# Side-chain swaps in a nanobody against a VRR-NUC protein

The target was a VRR-NUC domain-containing protein from Bacillota.

Target sequence: MLEREVEKYFKEQVENTSSYCLKFTSPGTRGVPDRIVVSDRGVFFVELKRPKGGRLSPWQRRWRKKFRDLGHEVIVIHDKEGVDDFVNCYLA

Starting nanobody: QVQLVESGGGLVQAGGTLKLSCAASGSTFPIITMAWYRQAPGKQRELVASIDFLDEIEYADSVKGRFTISKDNAENTLYLRMNSLKPEDTAVYYCKAYQHVNRRGVDYWGQGTQVTVSS

In silico complex, binder last:
């Protein structure tokens, strides 16, 4: 399963809960989390990786540390099951 | 509120092994991420290892291959098995739990357990 397929599924499942799944970018900065999920249950930062071989880059690991130091976890999701678990536990 | 109690620290010779435990209790569940941090005298607290509700694991580069994080959901307990210990691993080790409470991310911390590795 390709990372793009996980990304598409994630957006679809999040938006089915009346939450917003937005692409998160910071021009000139590498490795910020891929997505911001805005819901009535809170705001979540999410990295989407492919099921096999998907790993955080050094830049993504650095930003994950920076977010954690400020009290924000970045959730890493690799597959459809992880998407379903996230949506069911935190958005549904 | 989640309460976290660490145990298993102590004095060990270089090359030795320790297993830390962190028992979680309280009215609120589930926990999004649990982690071990450590703080040596005069240094900032640093991440050692984390595991989330999807079993995604991260290790600090300095402990990769030597330390293993795990959890037991039935016992609500987080573990850190530390092999091939070095004097540089000497620190107070803290357990952390991260949750969303009232739409906010909140970190809960234990009191810490001392690990001392003698050369």
């Amino acid at each position: 399963m390709l990372e793009r397929e996980v990304e598409k599924y994630f957006k679809e499942q999040v938006e089915n809960t009346s939450s917003y799944c937005l692409k998160f970018t910071s021009p000139g900065t590498r490795g910020v989390p891929d997505r911001i999920v805005v819901s009535d249950r809170g705001v979540f930062f999410v990295e989407l990786k492919r099921p096999k071989g998907g790993r955080l880059s050094p830049w993504q690991r650095r930003w994950r540390k920076k977010f954690r130091d400020l009290g924000h976890e970045v959730i890493v999701i690799h597959d459809k099951e992880g998407v379903d678990d996230f949506v069911n536990c935190y958005l549904a | 509120q989640v309460q976290l109690v660490e145990s298993g620290g102590g004095l060990v010779q270089a090359g030795g092994t320790l297993k830390l435990s962190c028992a979680a209790s309280g009215s609120t569940f589930p926990i999004i991420t649990m982690a071990w941090y450590r703080q040596a005298p005069g240094k900032q607290r640093e991440l050692v290892a984390s595991i989330d509700f999807l079993d995604e694991i991260e290790y600090a580069d300095s402990v990769k291959g030597r330390f293993t994080i795990s959890k037991d959901n039935a016992e609500n307990t987080l573990y850190l098995r530390m092999n091939s210990l070095k004097p540089e691993d000497t620190a107070v080790y803290y357990c952390k739990a991260y949750q969303h409470v009232n739409r906010r991310g909140v970190d809960y911390w234990g009191q810490g357990t001392q690990v001392t590795v003698s050369s």

All structures and binding outcomes described here were predicted by computer rather than measured.

## Pro30Lys

Pro30 (numbered sequentially along the chain) sat in the nanobody's CDR1 loop, resting against the target's Tyr90. The Pro30Lys variant was predicted to gain affinity for the target, and it became the parent sequence for the next swap.

Lys30 formed a hydrogen bond to the backbone of target Cys89, while binder Glu56 lost contact with target Val76. The gain may have come from lysine's long, flexible side chain, which can donate a hydrogen bond where proline cannot.

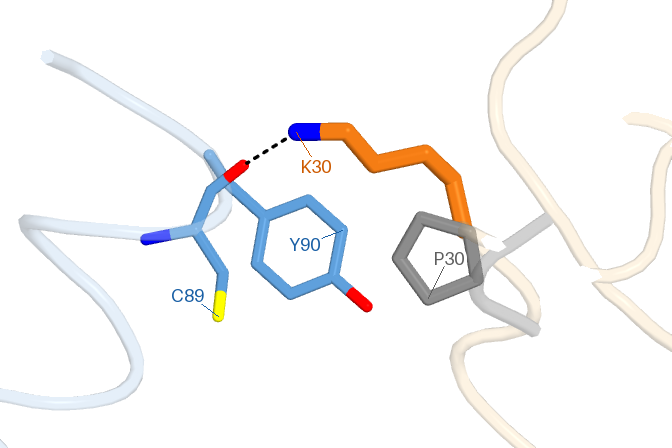
Pro30Lys, with the old side chain in gray, the new one in orange, and target residues Cys89 and Tyr90 in blue. Throughout, dashed lines are the polar contacts of just the one model drawn; the discussion ignores those that don't recur across predictions.

## Ser50Phe

Ser50, in CDR2, made a hydrogen bond to Arg68 on a target helix. Engineered into the parent sequence, Ser50Phe loosened predicted binding drastically and was dropped.

No reliable complex emerged, leaving no new contacts to inspect. A phenyl ring cannot replace serine's hydrogen bond, and it was probably too bulky as well.

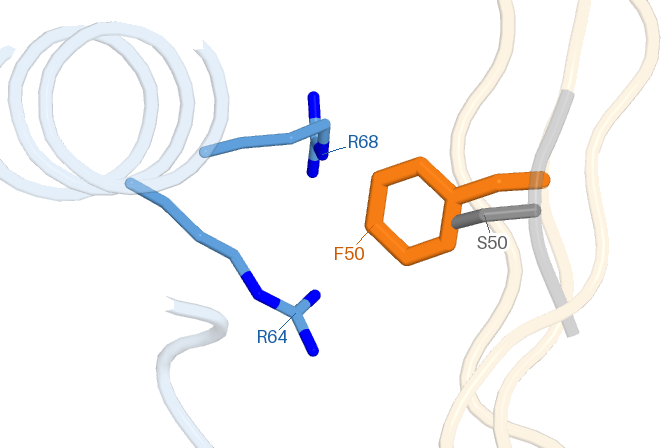
Ser50Phe beside target residues Arg64 and Arg68.

## Thr33Pro

Thr33, in CDR1, lay against Glu73 of the target. Carrying Thr33Pro, the nanobody was expected to be a far weaker binder than the parent sequence, so threonine stayed.

This variant could not be placed on the target with confidence. Proline restricts the backbone and removes its amide hydrogen, which may have distorted the loop.

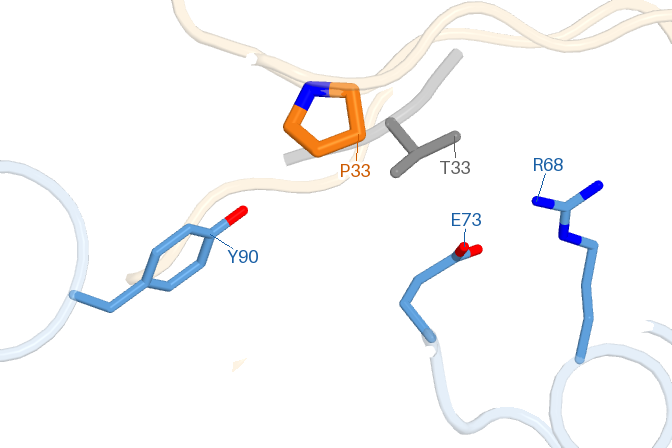
Thr33Pro with target residues Arg68, Glu73 and Tyr90.

## Ser50Gly

Ser50Gly removed the CDR2 side chain that bonded to target Arg68. This variant of the binder lost much of its computed affinity and was set aside.

Gly50 had no consistent contact with the target, and the salt bridge from framework Asp61 to target Arg61 disappeared. With both a larger and a smaller residue faring badly, serine's hydroxyl looked important in itself.

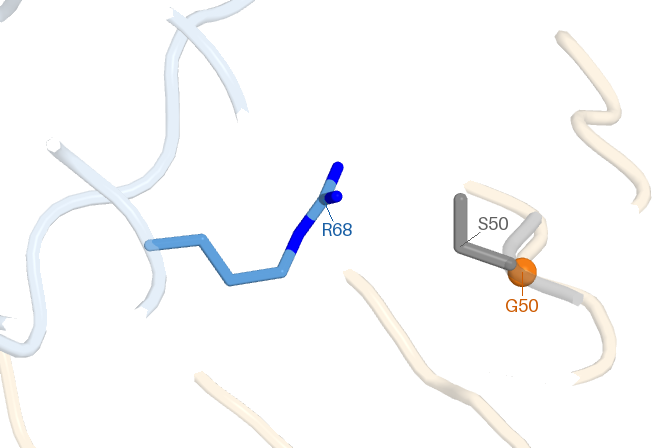
Ser50Gly next to target Arg68.

## Ile32Tyr

Ile32, in CDR1, nestled against the target's Ile75 and Tyr90. Here Ile32Tyr sharply lowered predicted binding, and isoleucine was retained.

The prediction gave no trustworthy binding arrangement. One plausible reading is that this hydrophobic patch suited a compact, branched side chain better than a long ring with a polar tip.

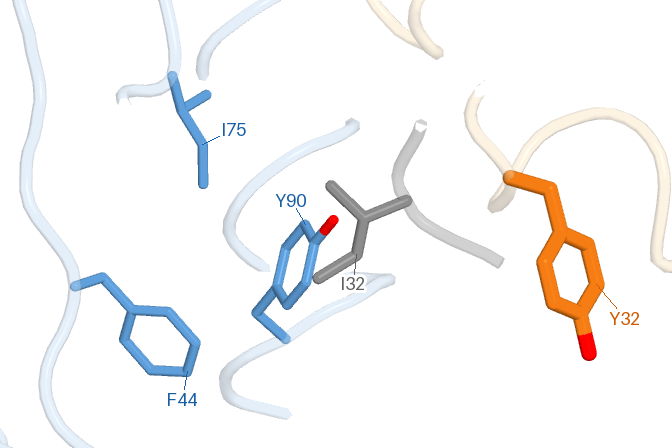
Ile32Tyr with target residues Phe44, Ile75 and Tyr90.

## Tyr98Phe and Asp107Gln

In CDR3, Tyr98 leaned on target His72 and Glu73, while Asp107 only grazed target Gly71. The variant combining Tyr98Phe and Asp107Gln was predicted to gain affinity, and both swaps entered the parent sequence.

Phe98 kept the same partners, and Gln107 settled against Gly71. Target Glu73 gained a hydrogen bond from binder Thr33 but lost its salt bridge with binder Lys96. Removing a negative charge in the neighborhood of Glu73 may have helped, although neither swap was tested alone.

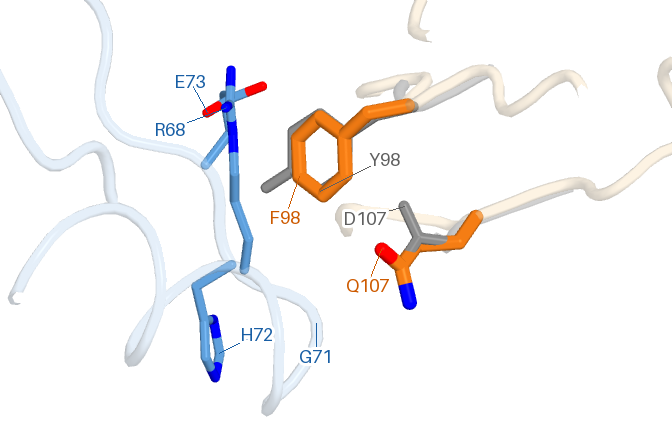
Tyr98Phe and Asp107Gln with target residues Arg68, Gly71, His72 and Glu73.

## Arg103Ser

Arg103, in CDR3, lay along Asp40 and Arg41 in a target loop and hydrogen-bonded to the Asp40 backbone. Introduced into the parent sequence, Arg103Ser loosened modelled binding and was not kept.

Ser103 merely brushed target Asp40, Arg41 and Gly42. It was probably too short to reproduce either the hydrogen bond or the packing.

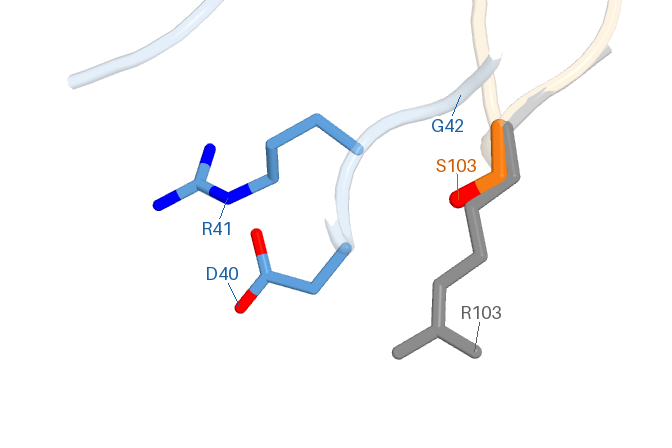
Arg103Ser beside target residues Asp40, Arg41 and Gly42.

## Tyr59Glu

Tyr59, in CDR2, used its backbone to hydrogen-bond with target Arg61. With Tyr59Glu, the nanobody was expected to be a stronger binder than the parent sequence, which it replaced.

Glu59 made only marginal contact with Arg61, so direct contacts did not explain the gain. An extra negative charge may have suited the arginine-rich target helix at longer range.

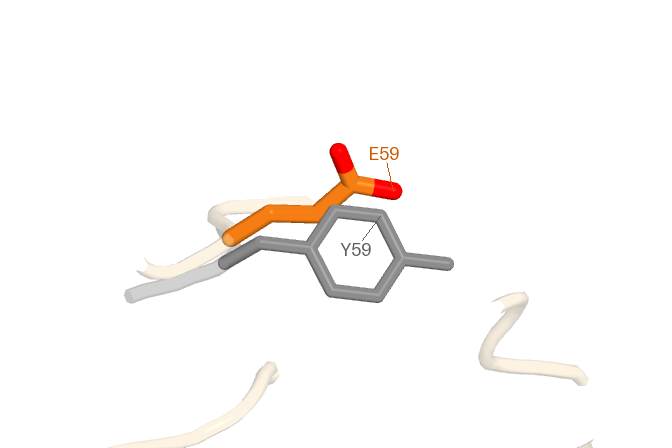
Tyr59Glu, with no target residue near enough to be drawn.

## Phe53Pro

Phe53, in CDR2, was tucked among the target's Ile75, Asp85, Phe86 and Tyr90. The Phe53Pro variant suffered a large loss of predicted affinity and was discarded.

The nanobody docked differently, with Pro53 against target Val76 and its backbone hydrogen-bonded to target His78. That shift suggested the aromatic ring had anchored the original arrangement, though proline's backbone constraint could also have contributed.

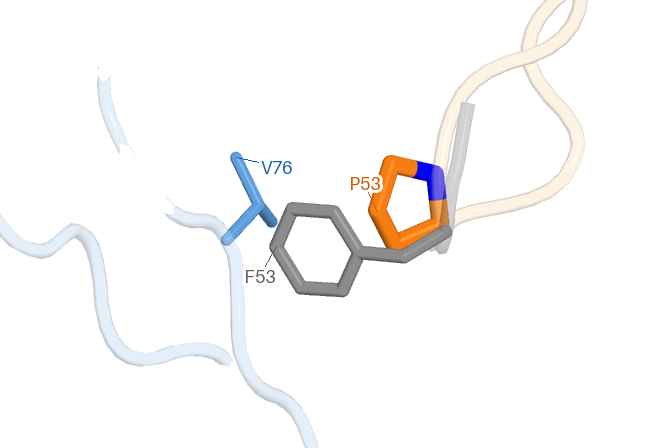
Phe53Pro near target Val76, with the old binder superimposed on the new pose.

## Ser50Thr

Ser50Thr added a methyl group beside the CDR2 hydroxyl that bonded to target Arg68. Here the swap greatly lowered computed binding, so serine stayed.

Thr50 scarcely reached Arg68, and the hydrogen bond was gone. Binder Lys96 regained its salt bridge to target Glu73, while binder Glu56 stopped packing against target His78. Having a hydroxyl was apparently insufficient, perhaps because threonine's branch turned it out of position.

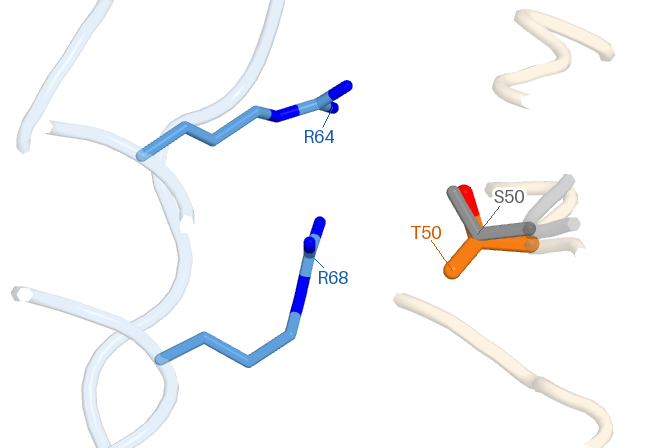
Ser50Thr with target residues Arg64 and Arg68.

## Asp52Glu and Phe98Trp

Asp52, in CDR2, lightly touched target Val76, and Phe98, in CDR3, rested on target His72 and Glu73. The variant with Asp52Glu and Phe98Trp was predicted to lose a great deal of affinity, and neither swap was kept.

Glu52 formed a salt bridge with target Arg64, pressed against Val76 and hydrogen-bonded to its backbone. Trp98 lay on target Arg68 and Glu73. These favorable-looking contacts did not account for the loss. Either larger side chain may have strained the fit.

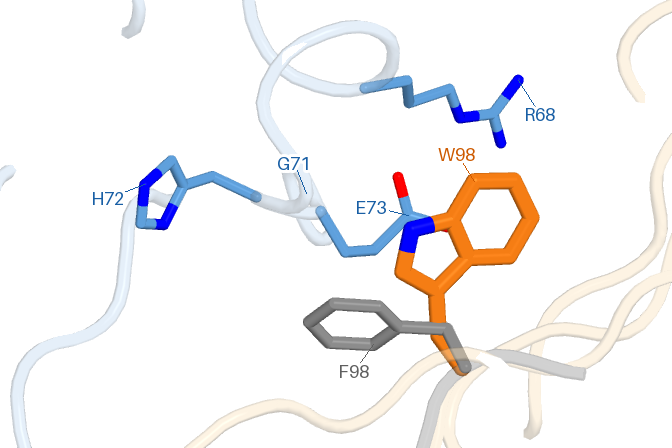
Phe98Trp with target residues Arg68, Gly71, His72 and Glu73.

## Arg103Lys and Gly105Thr

In CDR3, Arg103 engaged target Asp40 and Arg41, whereas Gly105 had no lasting contact. Engineered together, Arg103Lys and Gly105Thr tightened predicted binding and gave a new parent sequence.

Lys103 preserved arginine's packing and its hydrogen bond to the Asp40 backbone, and Thr105 skimmed target Gly71 and Glu73. Binder Lys96 gained a hydrogen bond to the backbone of target Arg68, while binder Phe98 added packing against Arg68 and Gly71. Replacing a flexible glycine may have steadied the loop, but the gain could only be assigned to the pair.

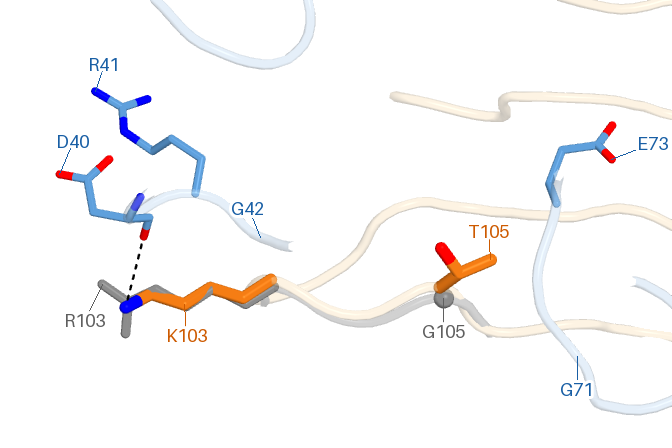
Arg103Lys and Gly105Thr with target residues Asp40, Arg41, Gly42, Gly71 and Glu73.

## Ile32Met and Glu56Tyr

Ile32, in CDR1, sat against target Ile75 and Tyr90. Glu56, in CDR2, contacted target Val76 and His78, hydrogen-bonding to the latter. Carrying Ile32Met and Glu56Tyr, the nanobody was modelled as a much weaker binder than the parent sequence, which stayed unchanged.

Met32 found no stable contact. Tyr56 lay against target Arg55, Leu56 and Val76 and bonded to the Leu56 backbone. Other contacts shifted too: binder Ile31 engaged target Cys89 and Tyr90, while binder Lys96 lost its bond to target Arg68. Vacating the hydrophobic patch was a plausible cost, consistent with Ile32Tyr, but either swap could have been responsible.

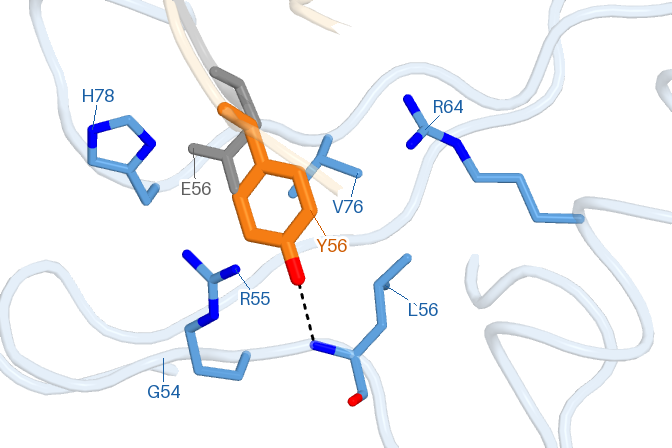
Glu56Tyr among target residues including Arg55, Leu56, Val76 and His78.

## Glu56Gln

Glu56Gln removed the charge from the CDR2 residue that touched target Val76 and bonded to target His78. This variant roughly kept its predicted affinity, and the parent sequence was left as it was.

Gln56 still touched and hydrogen-bonded to His78, though it no longer packed against Val76. The hydrogen bond seemed to matter more than the charge.

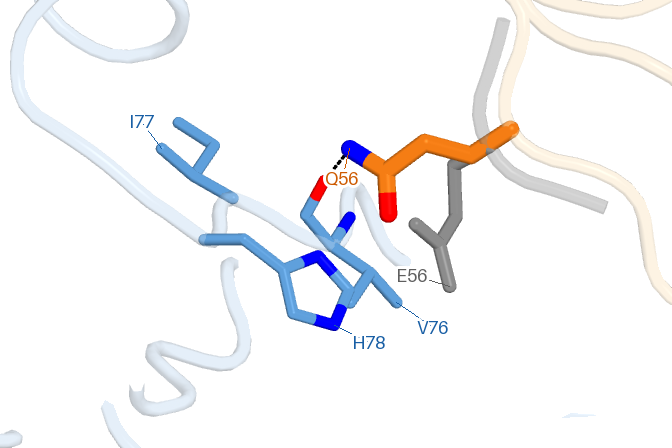
Glu56Gln with target residues Val76, Ile77 and His78.

## Glu56Asp and Lys103Arg

Glu56Asp shortened the CDR2 side chain bonded to target His78, and Lys103Arg restored arginine where CDR3 met target Asp40 and Arg41. Here the pair held computed binding about steady and was not carried forward.

Asp56 retained the His78 hydrogen bond, Arg103 bonded to the Asp40 backbone, and binder Leu54 picked up contact with target Ile77. Both positions appeared to tolerate close substitutes, although opposing effects could have cancelled.

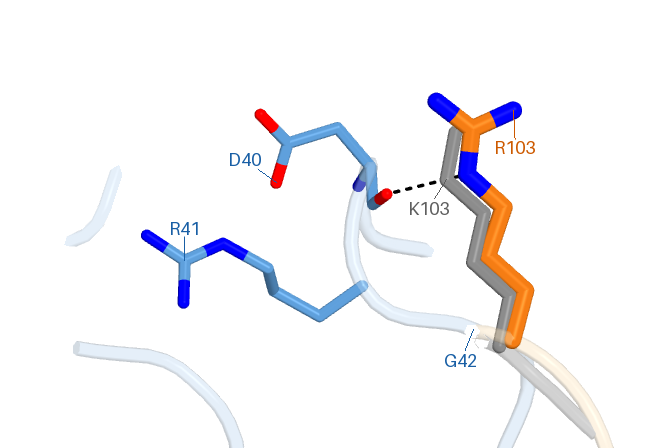
Lys103Arg beside target residues Asp40, Arg41 and Gly42.

## Phe98Arg and Thr105His

In CDR3, Phe98 covered target Arg68, Gly71 and Glu73, while Thr105 just reached the latter two. The variant with Phe98Arg and Thr105His was predicted to lose much of its affinity and was rejected.

Arg98 formed a salt bridge with Glu73 and hydrogen bonds to the Arg68 and Gly71 backbones, while His105 made only glancing contacts. Elsewhere, binder Ile32 lost target Ile75, binder Lys96 lost its bond to Arg68, and binder Gln107 came off Gly71. The new polar contacts may have come at the expense of the wider fit, though neither swap was isolated.

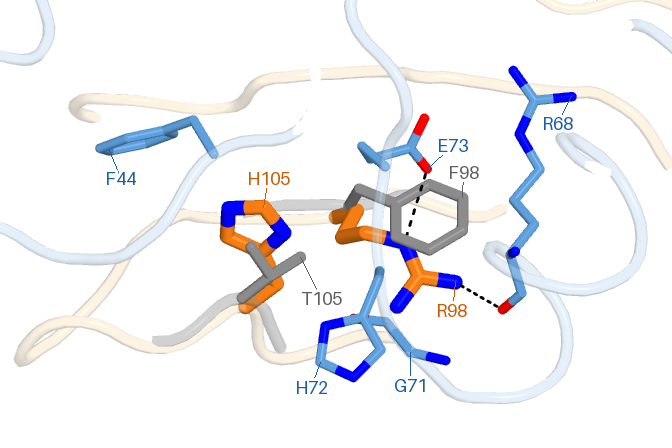
Phe98Arg and Thr105His with target residues Phe44, Arg68, Gly71, His72 and Glu73.

## The resulting nanobody

The best design combined Pro30Lys, Tyr59Glu, Tyr98Phe, Arg103Lys, Gly105Thr and Asp107Gln. It was predicted to bind far better than the starting nanobody, with a confidently modelled interface.

Final sequence: QVQLVESGGGLVQAGGTLKLSCAASGSTFKIITMAWYRQAPGKQRELVASIDFLDEIEEADSVKGRFTISKDNAENTLYLRMNSLKPEDTAVYYCKAFQHVNKRTVQYWGQGTQVTVSS

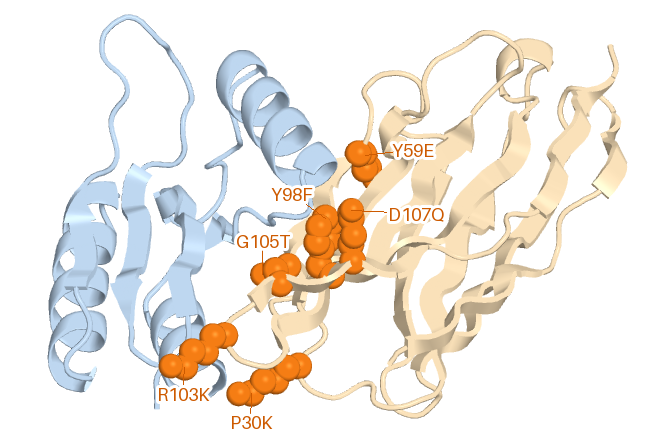
The whole final complex, with the target in pale blue, the binder in pale orange, and side chains that differ from the start as orange spheres.

## What this target wants from a binder

The predictions favored hydrophobic anchors at binder positions 32 and 53: isoleucine against target Ile75 and Tyr90, and phenylalanine against those two and Phe86. They also favored serine at binder position 50, the only residue tried there that was seen to hydrogen-bond with target Arg68. Acidic residues suited the arginine-rich helix, with binder Glu58 pairing with target Arg64 and Arg68, binder Asp61 pairing with target Arg61, and binder Glu59 nearby.

In CDR3, the preferred combination placed Phe98, Thr105 and Gln107 around the target's Gly71 loop. Long, basic side chains at binder positions 30 and 103 reached the backbones of target Cys89 and Asp40, respectively. Binder position 56 appeared to accept glutamate, glutamine or aspartate, each a hydrogen-bond partner for target His78.

The predictions argued against proline at binder positions 33 and 53, serine at 103, and replacing Ile32 or Ser50. Paired swaps that put tryptophan or arginine at position 98 also fared badly despite new salt bridges, so added contacts alone were a poor guide to predicted affinity.